Substitutions in a minibinder against a Selenomonas DUF7336 protein

A lone tryptophan, set in a long loop beside a group of strands, marked the binding site on the target, a DUF7336 domain-containing protein from Selenomonas. Binding was never measured; every structure and outcome described here was computed.

Target sequence: MEYCYELGHYYENERGMDIFKILGIFSTREKAEQAQIMYSKKPGFRDYPMDCFYIDKHHINIGSWDTGFVHDDDDDFDE

Starting binder sequence: SEEQLAEFIRILNELADKARAQPLDAREIHQAQVQLIILYFQALEDRERFERNLAEFTQRVRSELSPAITKLVEEAIPGMQRALQ

Folding the sequences together gives this model.
Amino acid sequence: MEYCYELGHYYENERGMDIFKILGIFSTREKAEQAQIMYSKKPGFRDYPMDCFYIDKHHINIGSWDTGFVHDDDDDFDE
Amino acid sequence: SEEQLAEFIRILNELADKARAQPLDAREIHQAQVQLIILYFQALEDRERFERNLAEFTQRVRSELSPAITKLVEEAIPGMQRALQ
């Protein structure tokens, strides 16, 4: 496996705290997207905008963090 | 297995839940979670690679993140190792 896709949910609560929750990790973006649709219908998620969900791509096959490693909380959503 | 991955995700979210009880940087917590995800999948392919990279990750956490975050990360490692069995 060279890449995995993290599906998570993020929002800022009433006290200004960042709330992250990891919902699943998938081998393809399509599987993560299907899971997002499923979670978006559940109590606790359906009352939040769809923009609270994120899908981040992570590079798994690295020789010591010096190959294919993403810095800066990356913009690979656009890829 | 799916059961192992689900247990691992639960451990990661528990780390974040504990962090929210303290004034800790959620972004640093998530970055640590991402590194643990990468280590988990590396271990599925090569356990010796995992042991080396875990040691390097632990040292990096101690040197770069706050003691409070370091403690939470180190507390999650035994559960992660059990989830890999």

In the 85-residue starting binder, helix 1 lay against target I22, G24 and I25. Helix 2 ran from target F20 past Y54 and H58 to I60, and helix 3 reached the tryptophan, target W65. Each design was made from, and compared with, the best one so far, called the incumbent. All substitutions were in the binder.

Design 1. A16→I with R20→N, both in helix 1, scored below the starting binder. R20 had rested on target M17 and I19, which the shorter asparagine only grazed, while position 16 stayed at the fringe of target F20. The lost packing may have mattered, but the two effects were not separated.

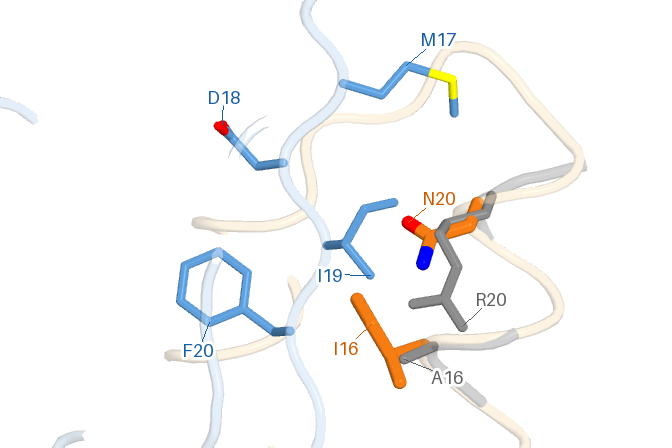
R20→N and A16→I near target M17, D18, I19 and F20, with old side chains gray, new ones orange and target residues blue. Throughout, dashed lines are the polar contacts of just the one model drawn; the discussion ignores those that don't recur across predictions.

Design 2. The helix 2 pair R27→N and Q33→G was predicted to be harmful. Position 27 was marginal to the interface before and after. Glycine removed the contact of Q33 with target I22 and may also have loosened the helix, making it the likelier cause.

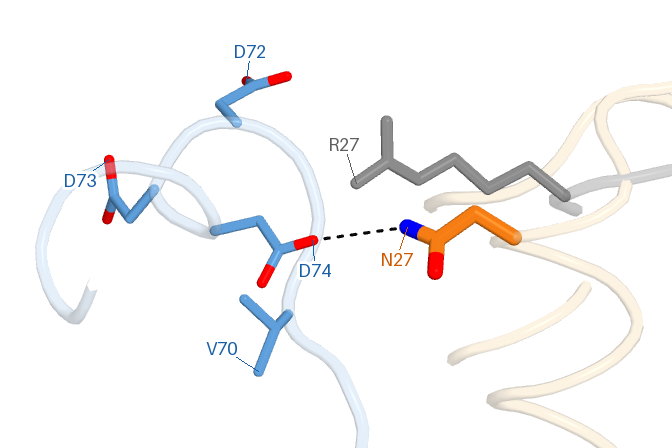
R27→N beside target V70, D72, D73 and D74.

Design 3. R20→A with A26→I scored about level with the incumbent, which was retained. Alanine gave up the packing against target M17 and I19, while isoleucine in helix 2 added target Y10 to its contacts with D18 and F20. Either the arginine was dispensable or the changes offset each other.

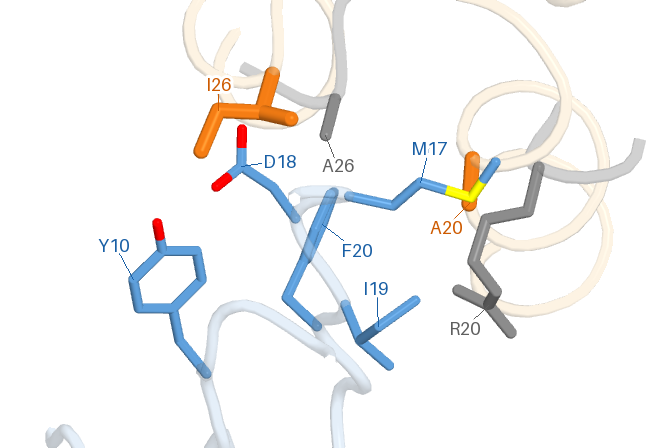
A26→I and R20→A with target Y10, M17, D18, I19 and F20.

Design 4. A26→G and E28→L, in helix 2, were together predicted to be helpful, and both were carried forward. E28 had lacked a stable partner, whereas leucine lay against target H71. Glycine largely withdrew from target D18 and F20, and binder R27 settled against D18. Removing a negative charge near the target's acidic tail plausibly contributed, although binder D25 now sat close to target D18 and D72.

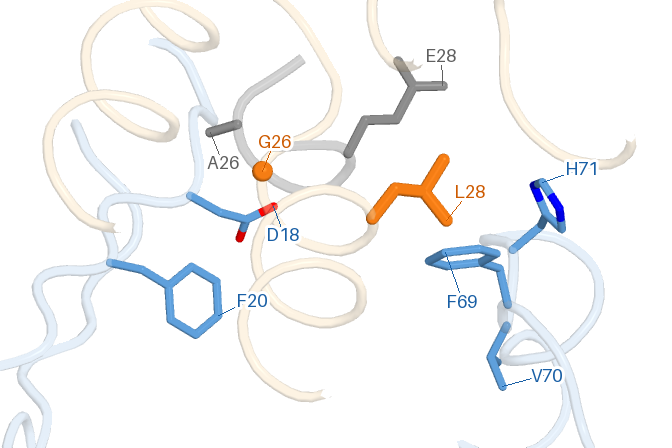
E28→L and A26→G with target D18, F20, F69, V70 and H71.

Design 5. L12→M with E64→L left the prediction essentially unchanged and was not kept. Helix 1 lost packing against target I22, and helix 3 lost the packing and backbone hydrogen bond between E64 and target F69. The contacts did not explain why these losses were tolerated.

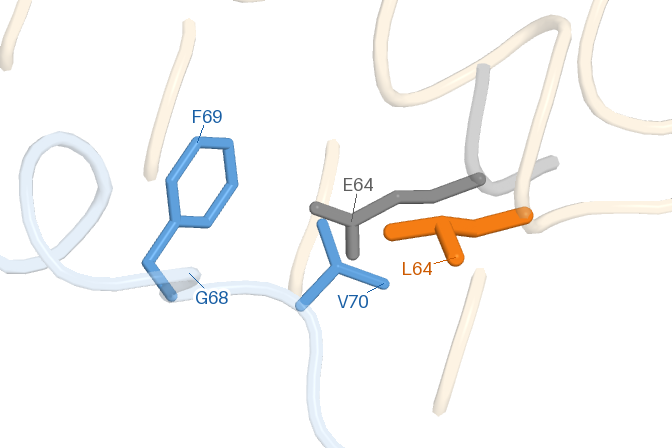
E64→L beside target G68, F69 and V70.

Design 6. A32→W with I37→W scored far below the incumbent. These helix 2 positions still met target F69 and I25, respectively, but binder L12 came away from target I22, and binder L28 from target H71. The two large rings probably demanded more room than the interface offered.

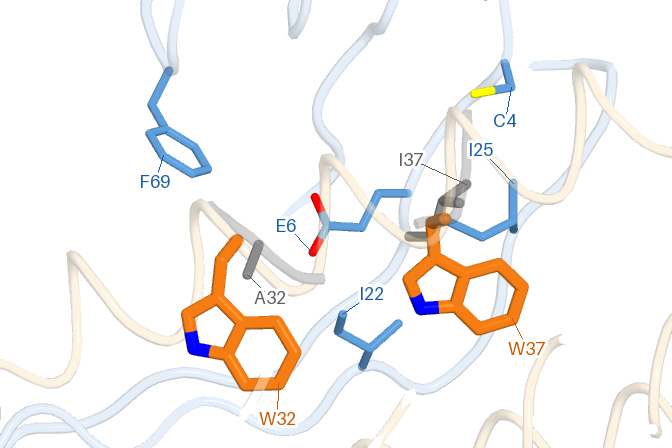
I37→W and A32→W among target C4, E6, I22, I25 and F69.

Design 7. The combination of R20→E, E56→K, R60→K and L65→F was expected to give a weaker binder. In helix 3, K56 gained a salt bridge to target D66, but K60 lacked the arginine's hydrogen bond to the backbone of target W65. E20 lost target M17 and brought an acid near target D18, while loop position 65 stayed on target F69. No single cause could be assigned.

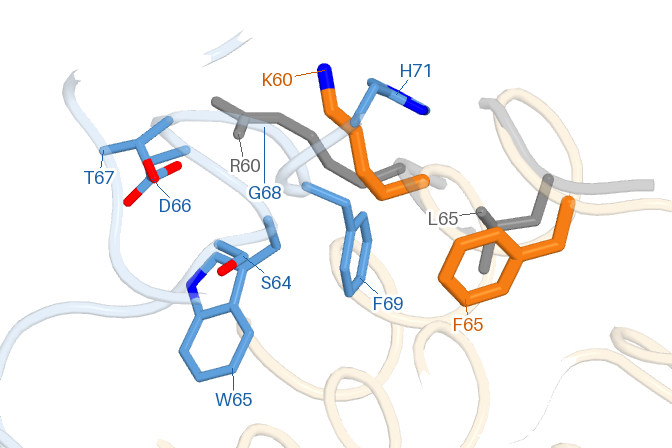
R60→K and L65→F near target W65, D66 and F69.

Design 8. R20→Q, A32→I, Q42→V and R49→H were jointly predicted to be harmless, but were not adopted. Hydrogen bonds from Q42 to target I60 and from R49 to target N61 and I62 disappeared. Q20 kept contact with target I19, and I32 with target F69. New contacts, including a hydrogen bond from binder R27 to target Y10, may have compensated.

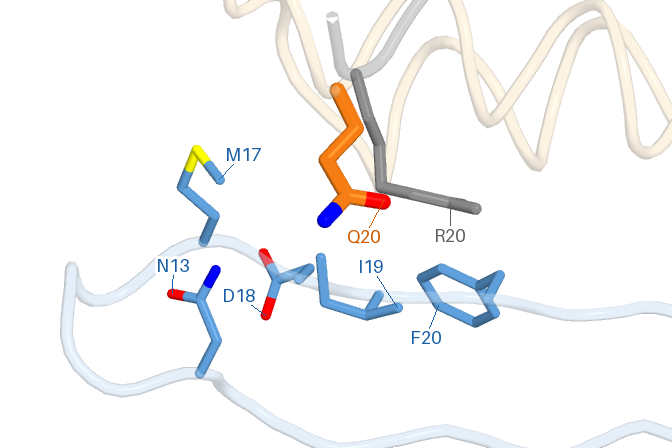
R20→Q near target M17, D18, I19 and F20.

Design 9. With I9→E, A16→V, F41→I and F57→Y, the design was expected to be a much weaker binder. Glutamate hydrogen-bonded to the backbone of target I25 but lost I22, as did binder L12 and N13. I41 no longer reached target M1 or I25, V16 had no lasting contact, and Y57 added target F69. A charge on the hydrophobic strand surface was a plausible, though unisolated, cause.

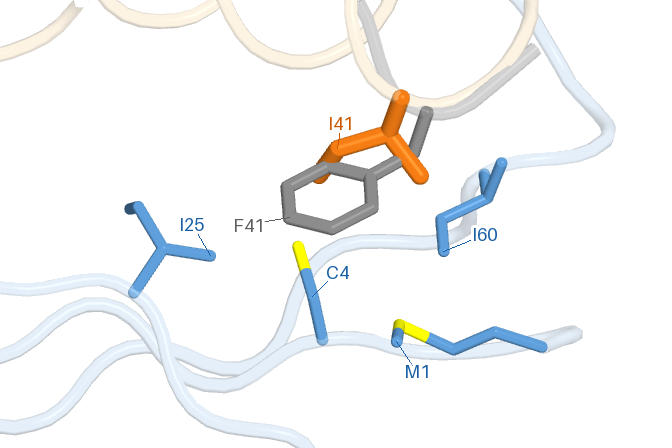
F41→I among target M1, C4, I25 and I60.

Design 10. P23→G, G26→M, L28→K and N53→D together scored on a par with the incumbent, which stood. Methionine lay against target D18 and F20, and lysine traded packing against target H71 for a hydrogen bond to the V70 backbone. Neither G23 nor D53 engaged the target. Gains and losses apparently balanced.

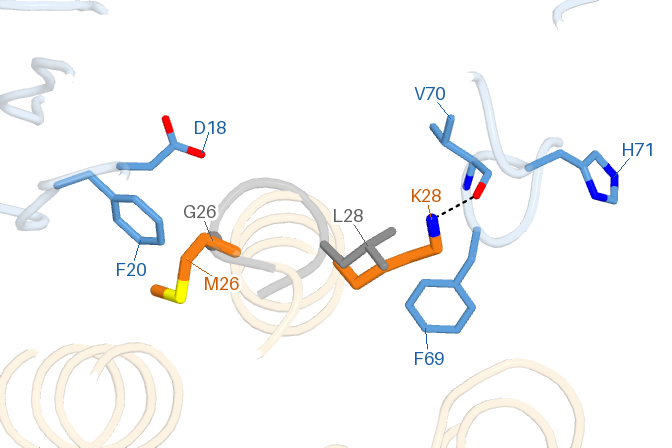
L28→K and G26→M with target D18, F20, V70 and H71.

Design 11. P78→A scored above the incumbent and was carried forward. Neither residue at this helix 4 position made a persistent target contact, so the interface offered no explanation. Proline cannot donate a backbone hydrogen bond, and alanine may therefore have steadied the helix.

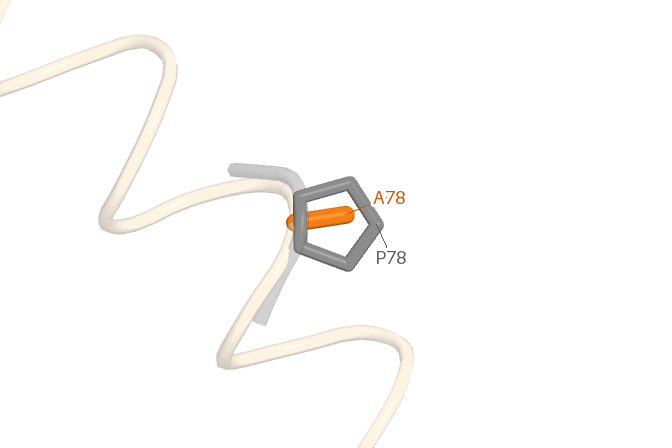
P78→A, with no target residue near enough to draw.

Design 12. The set A16→G, G26→P, Q35→R and I69→E was predicted to be harmful. Contacts changed little: G16 lost a glancing touch with target F20, P26 met target D18, and R35 remained on target W65. E69, in helix 4, had no target partner. The cost may have lain in the binder's fold, through a helical glycine or a charge replacing a hydrophobic residue.

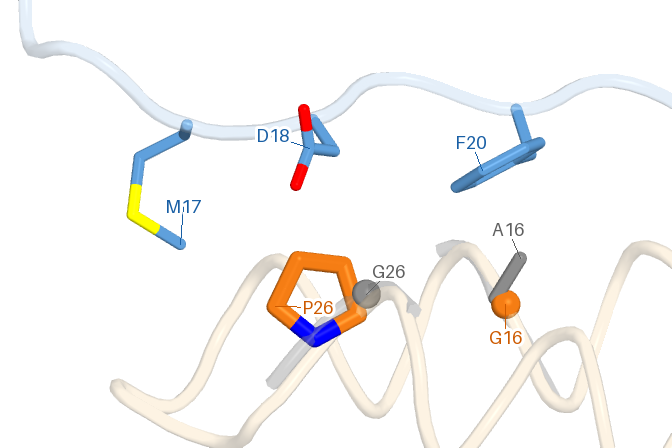
G26→P and A16→G near target M17, D18 and F20.

Design 13. D25→N alone was predicted to be harmless and was not retained. The neutral amide removed this loop residue's like-charge pairing with target D18 and lay against target F77, suggesting that the repulsion had cost little.

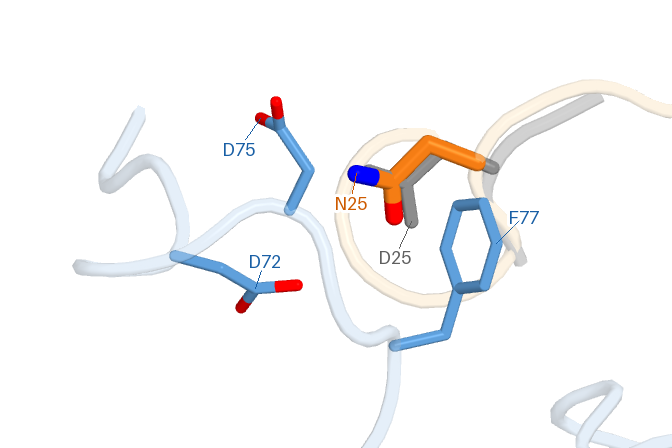
D25→N with target D72, D75 and F77.

Design 14. P23→L, in the same loop, scored about the same as the incumbent and was set aside. Leucine made fuller contact with target M17 than proline had, but extra packing at this edge seemed to count for little.

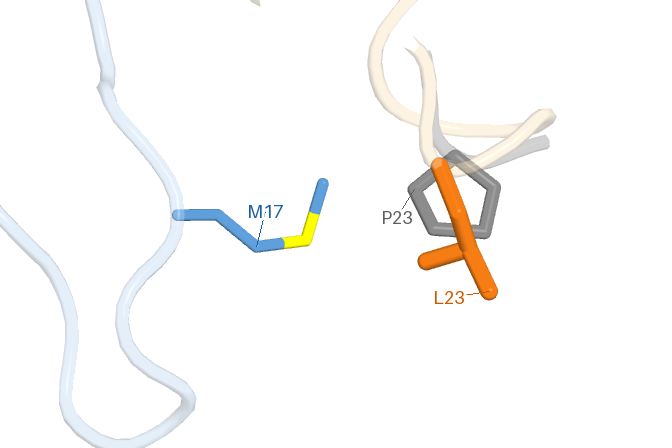
P23→L beside target M17.

Design 15. E64→D was predicted to be neutral, leaving the incumbent in place. The shorter acid lost the backbone hydrogen bond to target F69 and merely brushed that residue. As in design 5, the glutamate's contacts appeared dispensable.

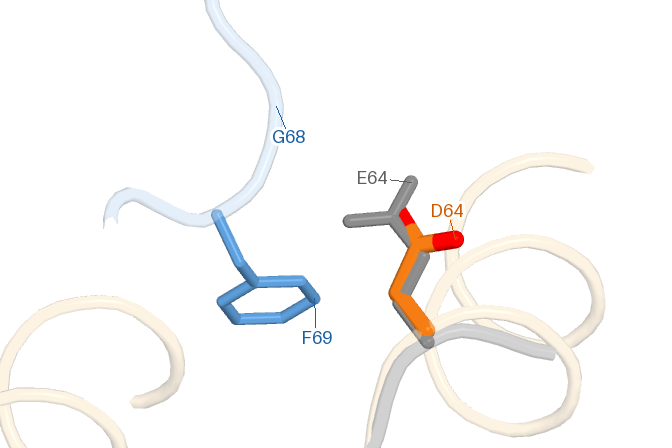
E64→D beside target G68 and F69.

Design 16. P23→G, D25→N, F41→L and E45→Q were expected to leave binding much as it was, and none was kept. In helix 2, leucine held target C4 and I60 but lost M1 and I25. Glutamine preserved the hydrogen bond to the backbone of target M1 and added one to N61, perhaps making up the difference. The two loop residues had little or no target contact.

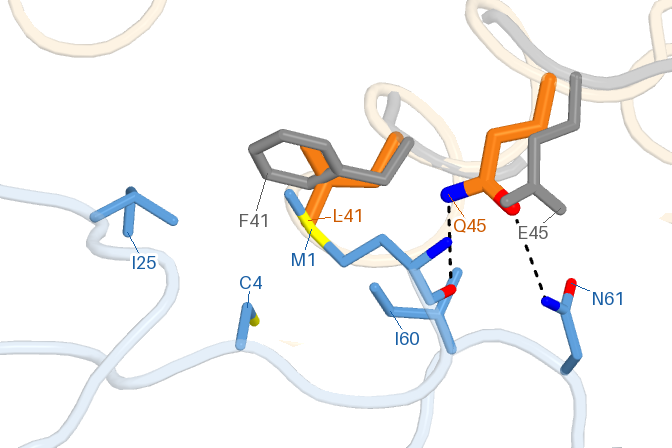
F41→L and E45→Q among target M1, C4, I25, I60 and N61.

Design 17. Q33→R scored below the incumbent. Arginine stayed against target I22 and even added a hydrogen bond to the backbone of target F20, so the contacts did not account for the decline. Its bulk, or its charge near target K21, may have been unfavorable.

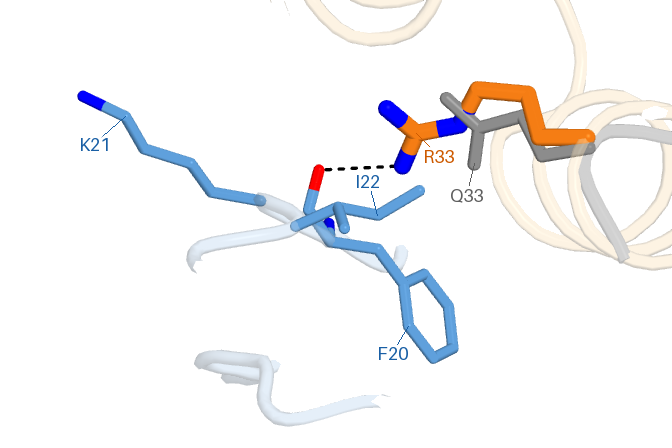
Q33→R beside target F20, K21 and I22.

Design 18. D25→M, E45→L, R49→N and R60→F were collectively predicted to be very harmful. M25 found no partner, and the other three substitutions removed hydrogen bonds to target M1, N61 and W65, respectively. Binder L28 and Q31 also disengaged from target H71 and V70. Because design 8 had tolerated losing the bonds from positions 45 and 49, the comparison pointed toward R60 without isolating it.

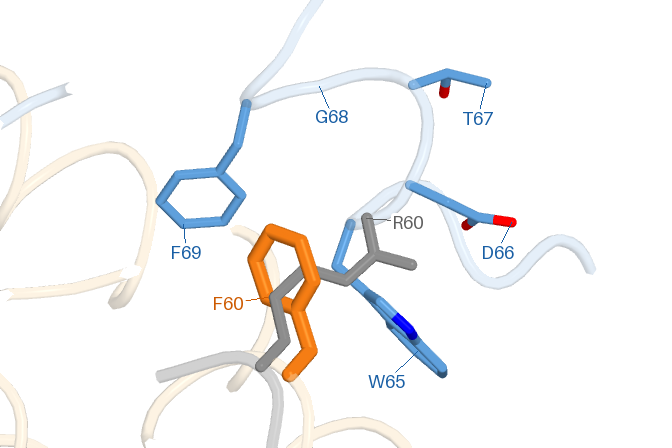
R60→F along the target loop from W65 to F69.

Design 19. Q4→R, D25→N, G26→A and V61→L were expected to yield a stronger binder, and all were kept. N25 exchanged the repulsion from target D18 for a hydrogen bond to D72, and the restored A26 again rested on target D18 and F20. In helix 3, L61 met target F69 as valine had, possibly more snugly, while R4 stayed clear of the target. D25→N had been neutral alone, so the gain probably required at least one of the others.

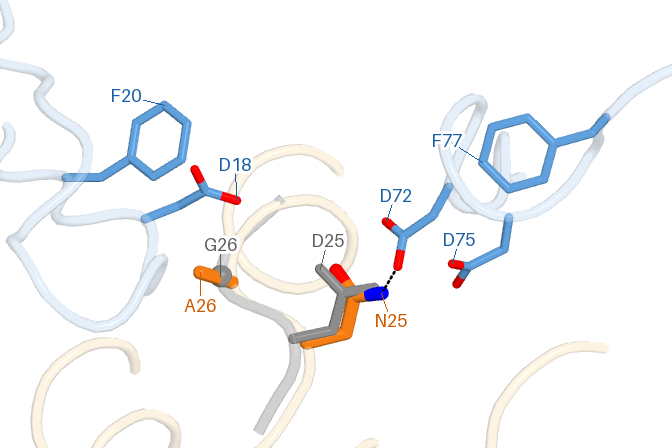
D25→N and G26→A with target D18, F20, D72, D75 and F77.

Design 19 was the best overall, scoring far above the starting binder with a confidently predicted interface. Its net substitutions were Q4→R, D25→N, E28→L, V61→L and P78→A.

Final binder sequence: SEERLAEFIRILNELADKARAQPLNARLIHQAQVQLIILYFQALEDRERFERNLAEFTQRLRSELSPAITKLVEEAIAGMQRALQ

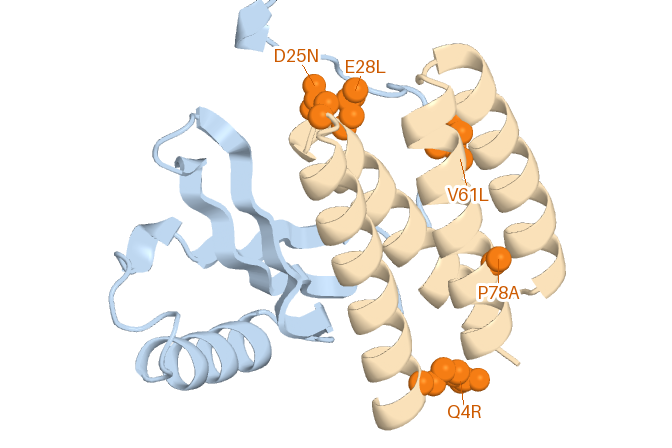
The final complex, with the target pale blue, the binder pale orange and side chains that differ from the start as orange spheres.

Overall, the predictions favored a binder that covered two hydrophobic surfaces. Binder I9, L12, I37, I38 and F41 supplied nonpolar side chains to the patch around target I22, I25 and I60. Binder L28, A32, F57, L61 and L65 did the same for the loop bearing target W65, F69 and H71. Among polar residues, the predictions favored glutamine at position 33, against target I22, and, less certainly, arginine at 60, bonded to the target W65 backbone. Binder H30 hydrogen-bonded to target E6 and Y54 but was never varied. Away from the interface, alanine was preferred to proline at 78.

Binder positions 23, 25, 26 and 64 tolerated varied side chains. The predictions argued against arginine at 33 and paired tryptophans at 32 and 37. On evidence from combined substitutions only, they also favored keeping alanine at 16 and avoiding glutamate at 9, over the hydrophobic strands, and at 28, near the target's acidic tail.